A tyrosine, lodged with a proline between two cysteines, was the landmark of this site on a glutaredoxin domain-containing protein from a Vulcanimicrobiota bacterium. The binder was a nanobody, and each step mutated the best design so far, called the template. All structures and effects here were predicted by a model, and none was checked at the bench.

Target sequence: MEETTIYTKPGCPYCAAAMDDFRTRKVAFRQVDVQHDLTAREEMRRLSGGLRVPTIVHPDGKVDVGFDGF

Starting nanobody: EVQLVESGGGLVQPGGSLRLSCVGSGRTLSDMLLGWYRQAPGQEPEFLARISVRGRTTYADSVKGRFTISRDLAKSTVYLQMDYLKPEDTAVYYCNAYARGLPAPAWGQGTQVTVSS

Co-folded model of the target and the binder:
């Protein structure tokens, strides 16, 4: 991937905080809603080993589950 | 709805200390992600500190070791203890909260901190 992808659900406070952090640090990202996109949810499960949001996939392929270790 | 009100700002000499308070109302703070930011004129807001729902803290490098975030859930209050203040810390300080079910974080109105001799 050429940019950071963040998998989110509506109303998730840690998801909102993570996206605000990216905007403040000027990190380009795309948001993927896993509540309403079942294909994306399965992709997140494959990448992260679960269904926890946020899940962040970096351009280098690193996967972070949760926001900032929380 | 969540309402946040900051207080405790003021004028302080370099090397001094201040404790900011942020009182929340409308909802309990116990399930919220709480933080402090500051903004100087003509600059974008700067993240300073965050305390998670479980009480874990995160700090910006610029304030680590000098600023401490804490909370008293019984008083619905978030604190920012600021030590060894420098003129560069002069800004309006804001608290915010992310809560389940809110479309955007709640923000306080800000409290002015001025560090000057």
């Amino acid at each position: 991937m050429e940019e950071t992808t963040i998998y989110t659900k509506p109303g998730c406070p840690y998801c909102a905080a993570a996206m605000d952090d990216f905007r403040t640090r000027k990190v380009a990202f795309r948001q993927v809603d896993v509540q309403h996109d079942l294909t994306a949810r399965e992709e997140m499960r494959r990448l992260s080993g679960g269904l926890r949001v946020p899940t962040i996939v970096h351009p280098d392929g690193k996967v972070d589950v949760g926001f900032d270790g929380f | 709805e969540v309402q946040l009100v900051e207080s405790g700002g003021g004028l302080v000499q370099p090397g001094g200390s201040l404790r900011l308070s942020c009182v929340g109302s409308g909802r309990t703070l116990s399930d919220m992600l709480l933080g402090w930011y500051r903004q100087a004129p003509g600059q974008e807001p700067e993240f300073l500190a965050r305390i998670s729902v479980r009480g874990r803290t995160t700090y910006a490098d610029s304030v680590k070791g000098r600023f401490t975030i804490s909370r008293d859930l019984a008083k619905s209050t978030v604190y920012l203890q600021m030590d060894y203040l420098k003129p560069e810390d002069t800004a309006v300080y804001y608290c915010n909260a992310y809560a389940r079910g809110l479309p955007a974080p709640a923000w306080g109105q800000g409290t002015q901190v001025t560090v000057s001799s």

Residues were numbered sequentially along each chain, without an antibody scheme, and all mutations were in the nanobody.

The first step combined L33I in CDR1 with R50F in CDR2. The starting design had no reliable placement on the target, so neither old residue had assignable contacts. The variant came out behind in the prediction. It also lacked a reliable pose, leaving no structural explanation.

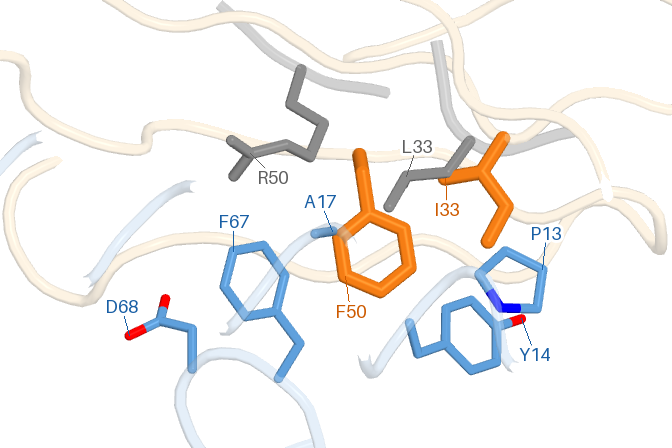
R50F and L33I near target P13, Y14, A17, F67 and D68, with old side chains gray, new ones orange and target residues blue. Throughout, dashed lines are the polar contacts of just the one model drawn; the text counts only contacts that most of the models share.

Step two, again from the unplaced starting design, changed each CDR through L33E, T58Y and G101T. These were predicted to weaken binding. The added charge and bulk brought no settled pose to interpret.

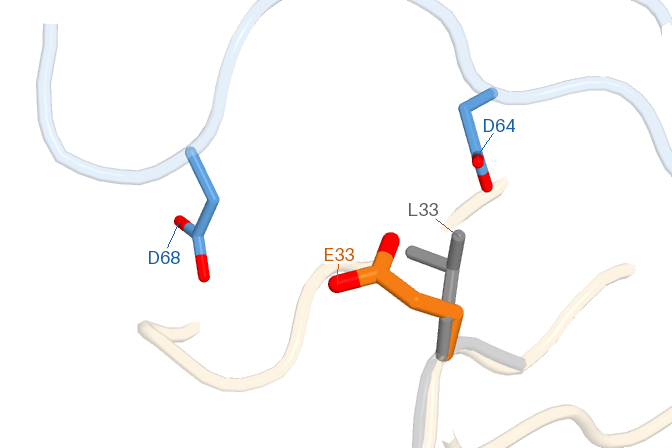
L33E with target D64 and D68, the old binder superimposed on the new pose.

Step three made V53L and T58R in CDR2 and P103D in CDR3, still with no prior contacts to consult. This variant was predicted to bind far more tightly and became the template. A defined pose appeared: L53 lay against target P13 and Y14, with a backbone hydrogen bond to Y14, R58 rested on target D68 and F70, and D103 hydrogen-bonded to the target backbone at G11. Leucine plausibly reached the two rings better than valine, and arginine suited an acidic, aromatic patch, but the credit could not be divided.

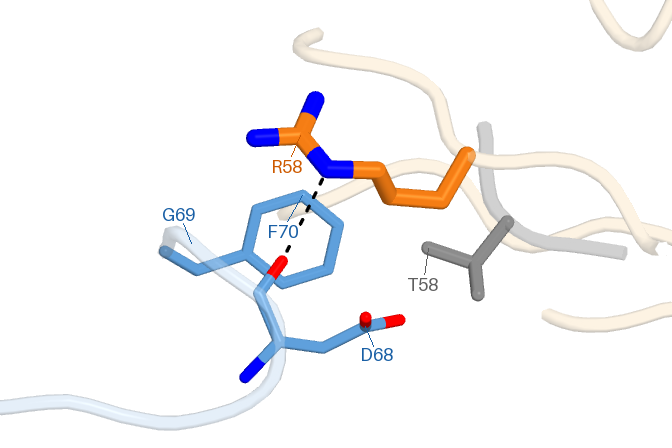
T58R beside target D68, G69 and F70.

Step four brought R50I, L53I and G101T. In the template, R50 lay against target F67 and F70 and formed a salt bridge with D68, L53 covered target P13 and Y14, and G101 shared a backbone-to-backbone hydrogen bond with target G11. The set was computed to be strongly unfavorable, and the pose became uncertain. Isoleucine could not supply the salt bridge, and branching close to the backbone at 53 and 101 may have disturbed the hydrogen bonds.

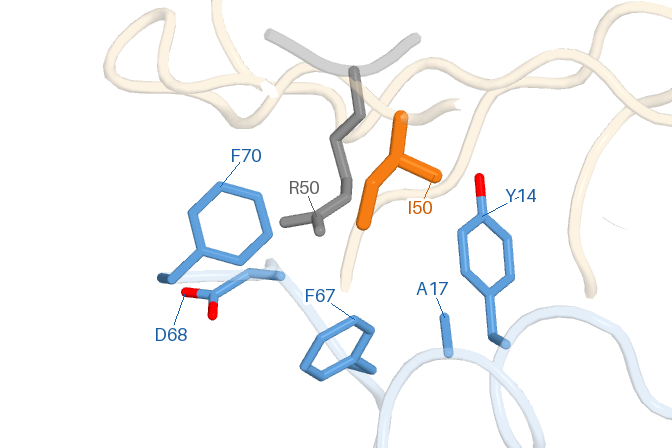
R50I amid target Y14, A17, F67, D68 and F70.

Next came L33M, Y98W and G101Q. L33 had touched target P13, Y14, F67 and F70, while Y98 in CDR3 lay along the target helix at P13, A16, A17 and D20, hydrogen-bonding to D20. G101 held its link to target G11. The variant came out far behind in the prediction, with no dependable placement. Tryptophan's larger ring and missing hydroxyl were possible causes, though either companion mutation could have contributed.

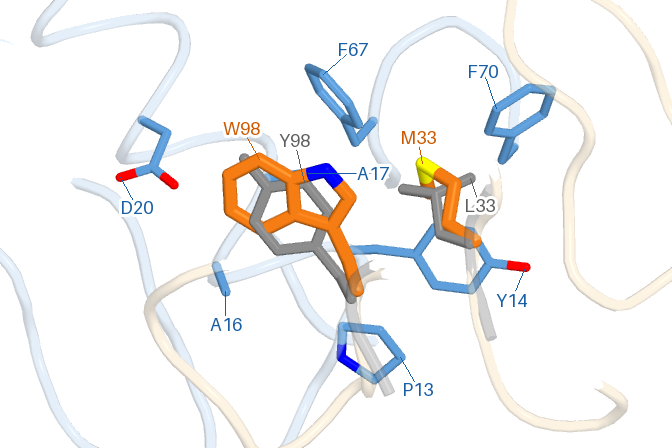
Y98W and L33M, overlaid on the earlier pose, with target P13, Y14, A16, A17, D20, F67 and F70.

In step six, R58W, Y98R and D103L replaced the arginine on target D68 and F70, the tyrosine on the helix and the aspartate bonded to target G11. Binding was predicted to be much weaker, and no clear pose remained. Leucine had no side-chain group for hydrogen bonding, and tryptophan removed a positive charge near D68. Any attraction between R98 and target D20 apparently did not compensate.

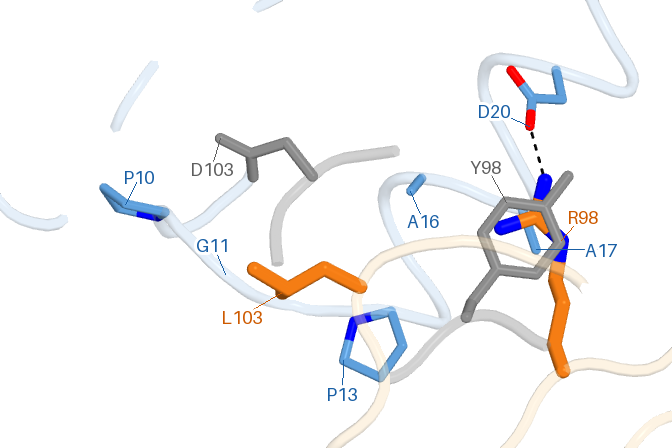
Y98R and D103L with target P10, G11, P13, A16, A17 and D20.

Step seven, G101D with D103S, altered both residues that hydrogen-bonded to target G11. The pair was predicted to weaken binding sharply, and the nanobody could no longer be placed with confidence. Shifting the acid two positions evidently did not preserve its role, or the loop needed a backbone shape accessible mainly to glycine.

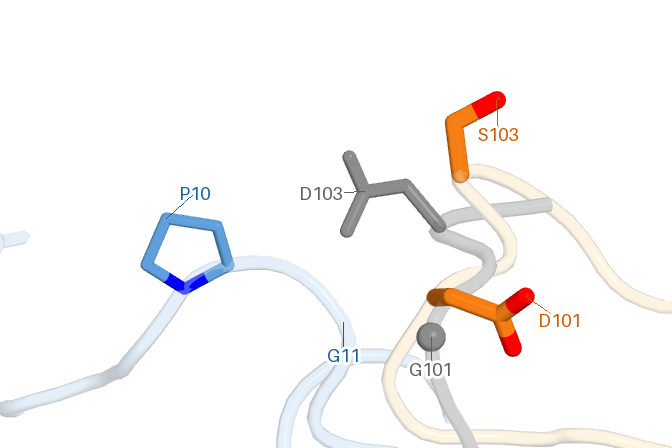
D103S and G101D, overlaid on the earlier pose, beside target P10 and G11.

G101E and L102D followed, changing the same glycine and a leucine that only grazed target G11. This variant also fell far behind in the prediction and lost its defined pose. D103 was retained, so it was not sufficient alone. Losing glycine's flexibility or lining up three acids could have distorted CDR3.

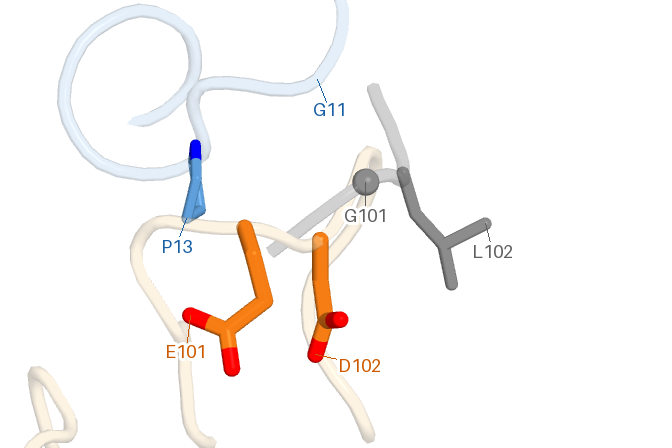
L102D and G101E near target G11 and P13.

Step nine introduced M32S in CDR1 and T57Q in CDR2, where neither old residue touched the target consistently. The pair was predicted to strengthen binding and was carried forward. Neither new residue made a lasting contact either, but the nanobody's R100 now leaned on target P13. An indirect adjustment of the loops was possible, although contacts at the mutated positions did not explain the gain.

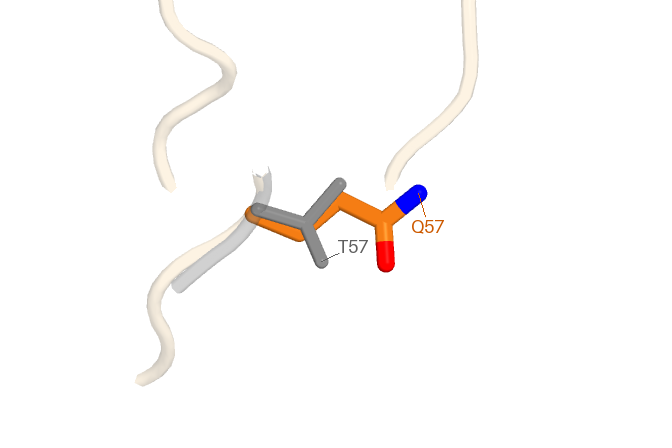
T57Q, with no target residue near enough to draw.

On that template, R50Y and A99R replaced the arginine bridging to target D68 and an alanine that brushed target G11 and P13. The combination was computed to be highly unfavorable, without a trustworthy pose. Tyrosine might have suited the target's nearby phenylalanines, but it gave up the charge pair, and arginine may have been too large for position 99.

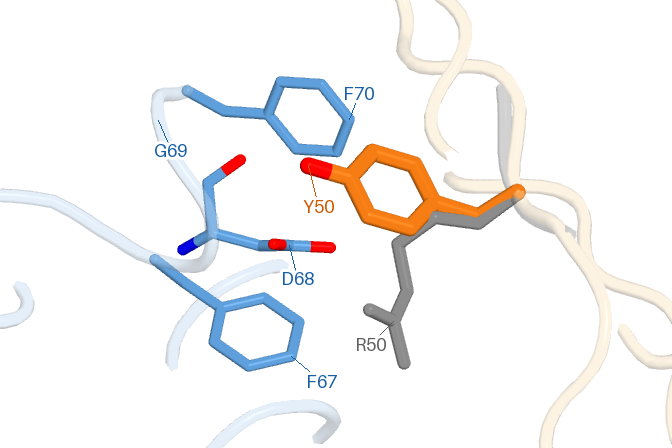
R50Y, overlaid on the earlier pose, with target F67, D68, G69 and F70.

Step eleven exchanged three arginines through R50K, R54S and R100I. R50 had spanned target F67, D68 and F70, R54 had skimmed target Y14, and R100 had rested on target P13. The variant was predicted to bind more weakly. S54 and I100 made much the same contacts as before, and K50 kept the salt bridge and F70, but both it and L33 lost F67. This suggested that arginine's broad, flat end offered packing as well as charge, though the other mutations could have mattered too.

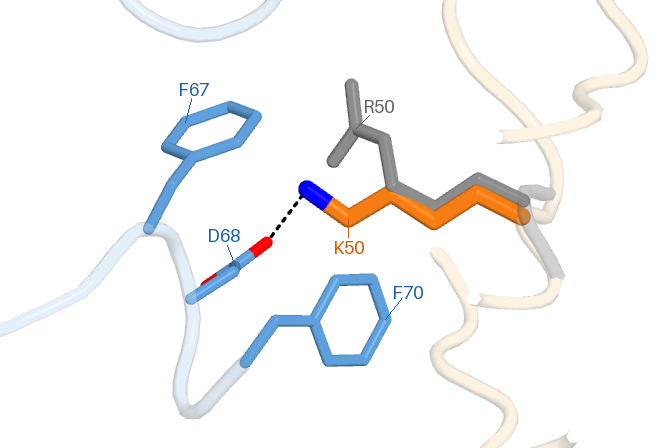
R50K beside target F67, D68 and F70.

L102Q and P105R changed CDR3 residues in faint contact with target G11 and D20, respectively. In the prediction, the pair came out far behind. R105 did gain a salt bridge with D20, and Q102 still grazed G11. However, L33 traded target F67 and F70 for P13, and L53 lost P13. The new charge pair apparently could not repay the disrupted hydrophobic packing, which perhaps followed from removing a loop-shaping proline.

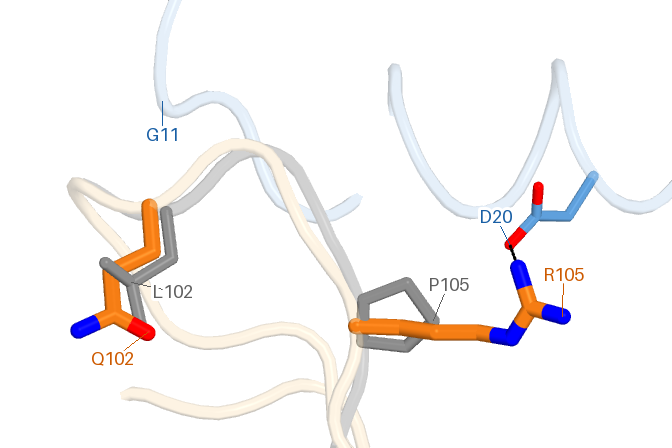
P105R and L102Q with target G11 and D20.

Step thirteen applied Y98H and G101A to the tyrosine on the target helix and the glycine bonded to target G11. They were predicted to weaken binding greatly, and the pose became unreliable. Histidine may have been too short to cover the helix and reach target D20, or even a methyl group may have been too much at 101.

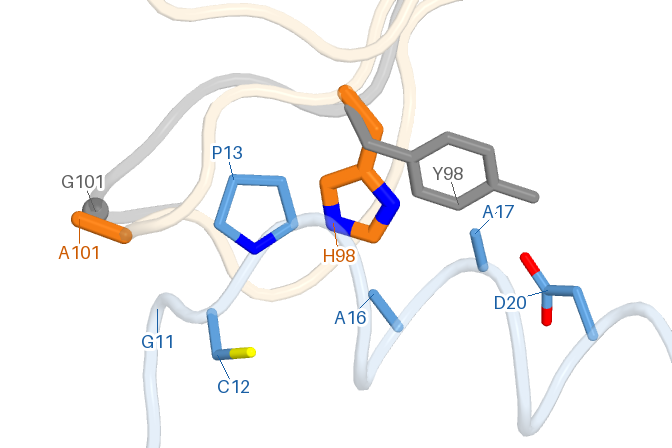
Y98H and G101A, overlaid on the earlier pose, with target G11, C12, P13, A16, A17 and D20.

R58Y and D103Y then put tyrosines in place of the arginine on target D68 and F70 and the aspartate at target G11. Much weaker binding was predicted, with no secure placement. As in step six, large neutral side chains seemed poor substitutes for this charged pair, though the two positions' effects were not separated.

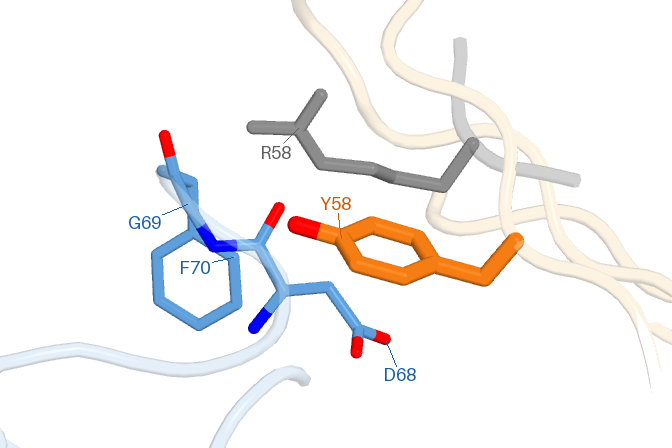
R58Y near target D68, G69 and F70.

Step fifteen paired S52G in CDR2 with L102Y. The serine had sat against target Y14 and F70, and the leucine had brushed target G11. The pair was computed to be favorable and joined the template. G52 touched the two rings only lightly, and Y102 remained marginal at G11, so added contact did not explain the result. Glycine may have relieved crowding or let CDR2 settle more comfortably.

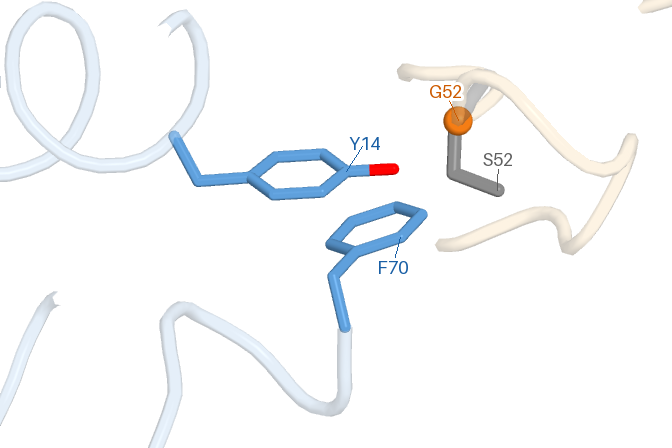
S52G with target Y14 and F70.

Step sixteen made D31G in CDR1 and L53Y. D31 had been at the fringe of target P13, whereas L53 lay on both P13 and Y14. The variant was predicted to bind far more weakly. G31 stayed peripheral, and Y53 kept the packing and backbone hydrogen bond with Y14 but lost P13. A flat ring probably fitted this two-residue surface less well than leucine, though a looser CDR1 could also have contributed.

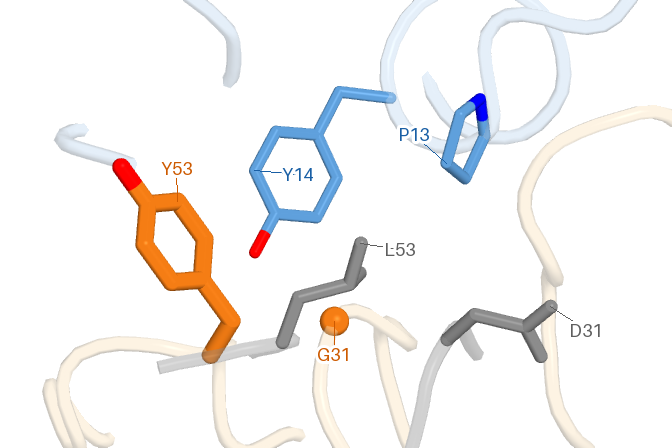
L53Y and D31G beside target P13 and Y14.

The best design overall was the template from step fifteen, carrying M32S, S52G, V53L, T57Q, T58R, L102Y and P103D. It had a confidently modelled interface and was predicted to bind far more tightly than the start.

Final nanobody: EVQLVESGGGLVQPGGSLRLSCVGSGRTLSDSLLGWYRQAPGQEPEFLARIGLRGRQRYADSVKGRFTISRDLAKSTVYLQMDYLKPEDTAVYYCNAYARGYDAPAWGQGTQVTVSS

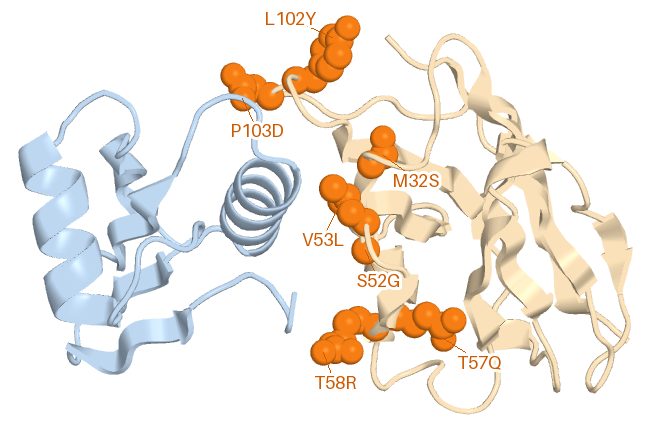
The whole final complex, with the target pale blue, the binder pale orange and side chains that differ from the start as orange spheres.

The predictions favored a binder that covered the target's exposed rings and placed polar partners around them. On the target's F67 to F70 loop, that meant arginines: R50 for packing and the D68 salt bridge, and R56 and R58 lying on F70 while hydrogen-bonding to the backbones of G69 and D68, respectively. In the middle it meant leucines, with L33 on target Y14 and F70 and L53 on P13 and Y14, where R100 also met P13. Along the helix it meant Y98 reaching target D20, and at target G11 it meant glycine at 101 and aspartate at 103.

Because every step changed several residues, these preferences remained inferences. The predictions left room for change at the nanobody's positions 32, 52, 57 and 102. They disfavored combinations that put a side chain at 101, replaced Y98 or either central leucine, removed the charges at 50, 58 or 103, or gained a salt bridge at the rim while giving up packing at the center.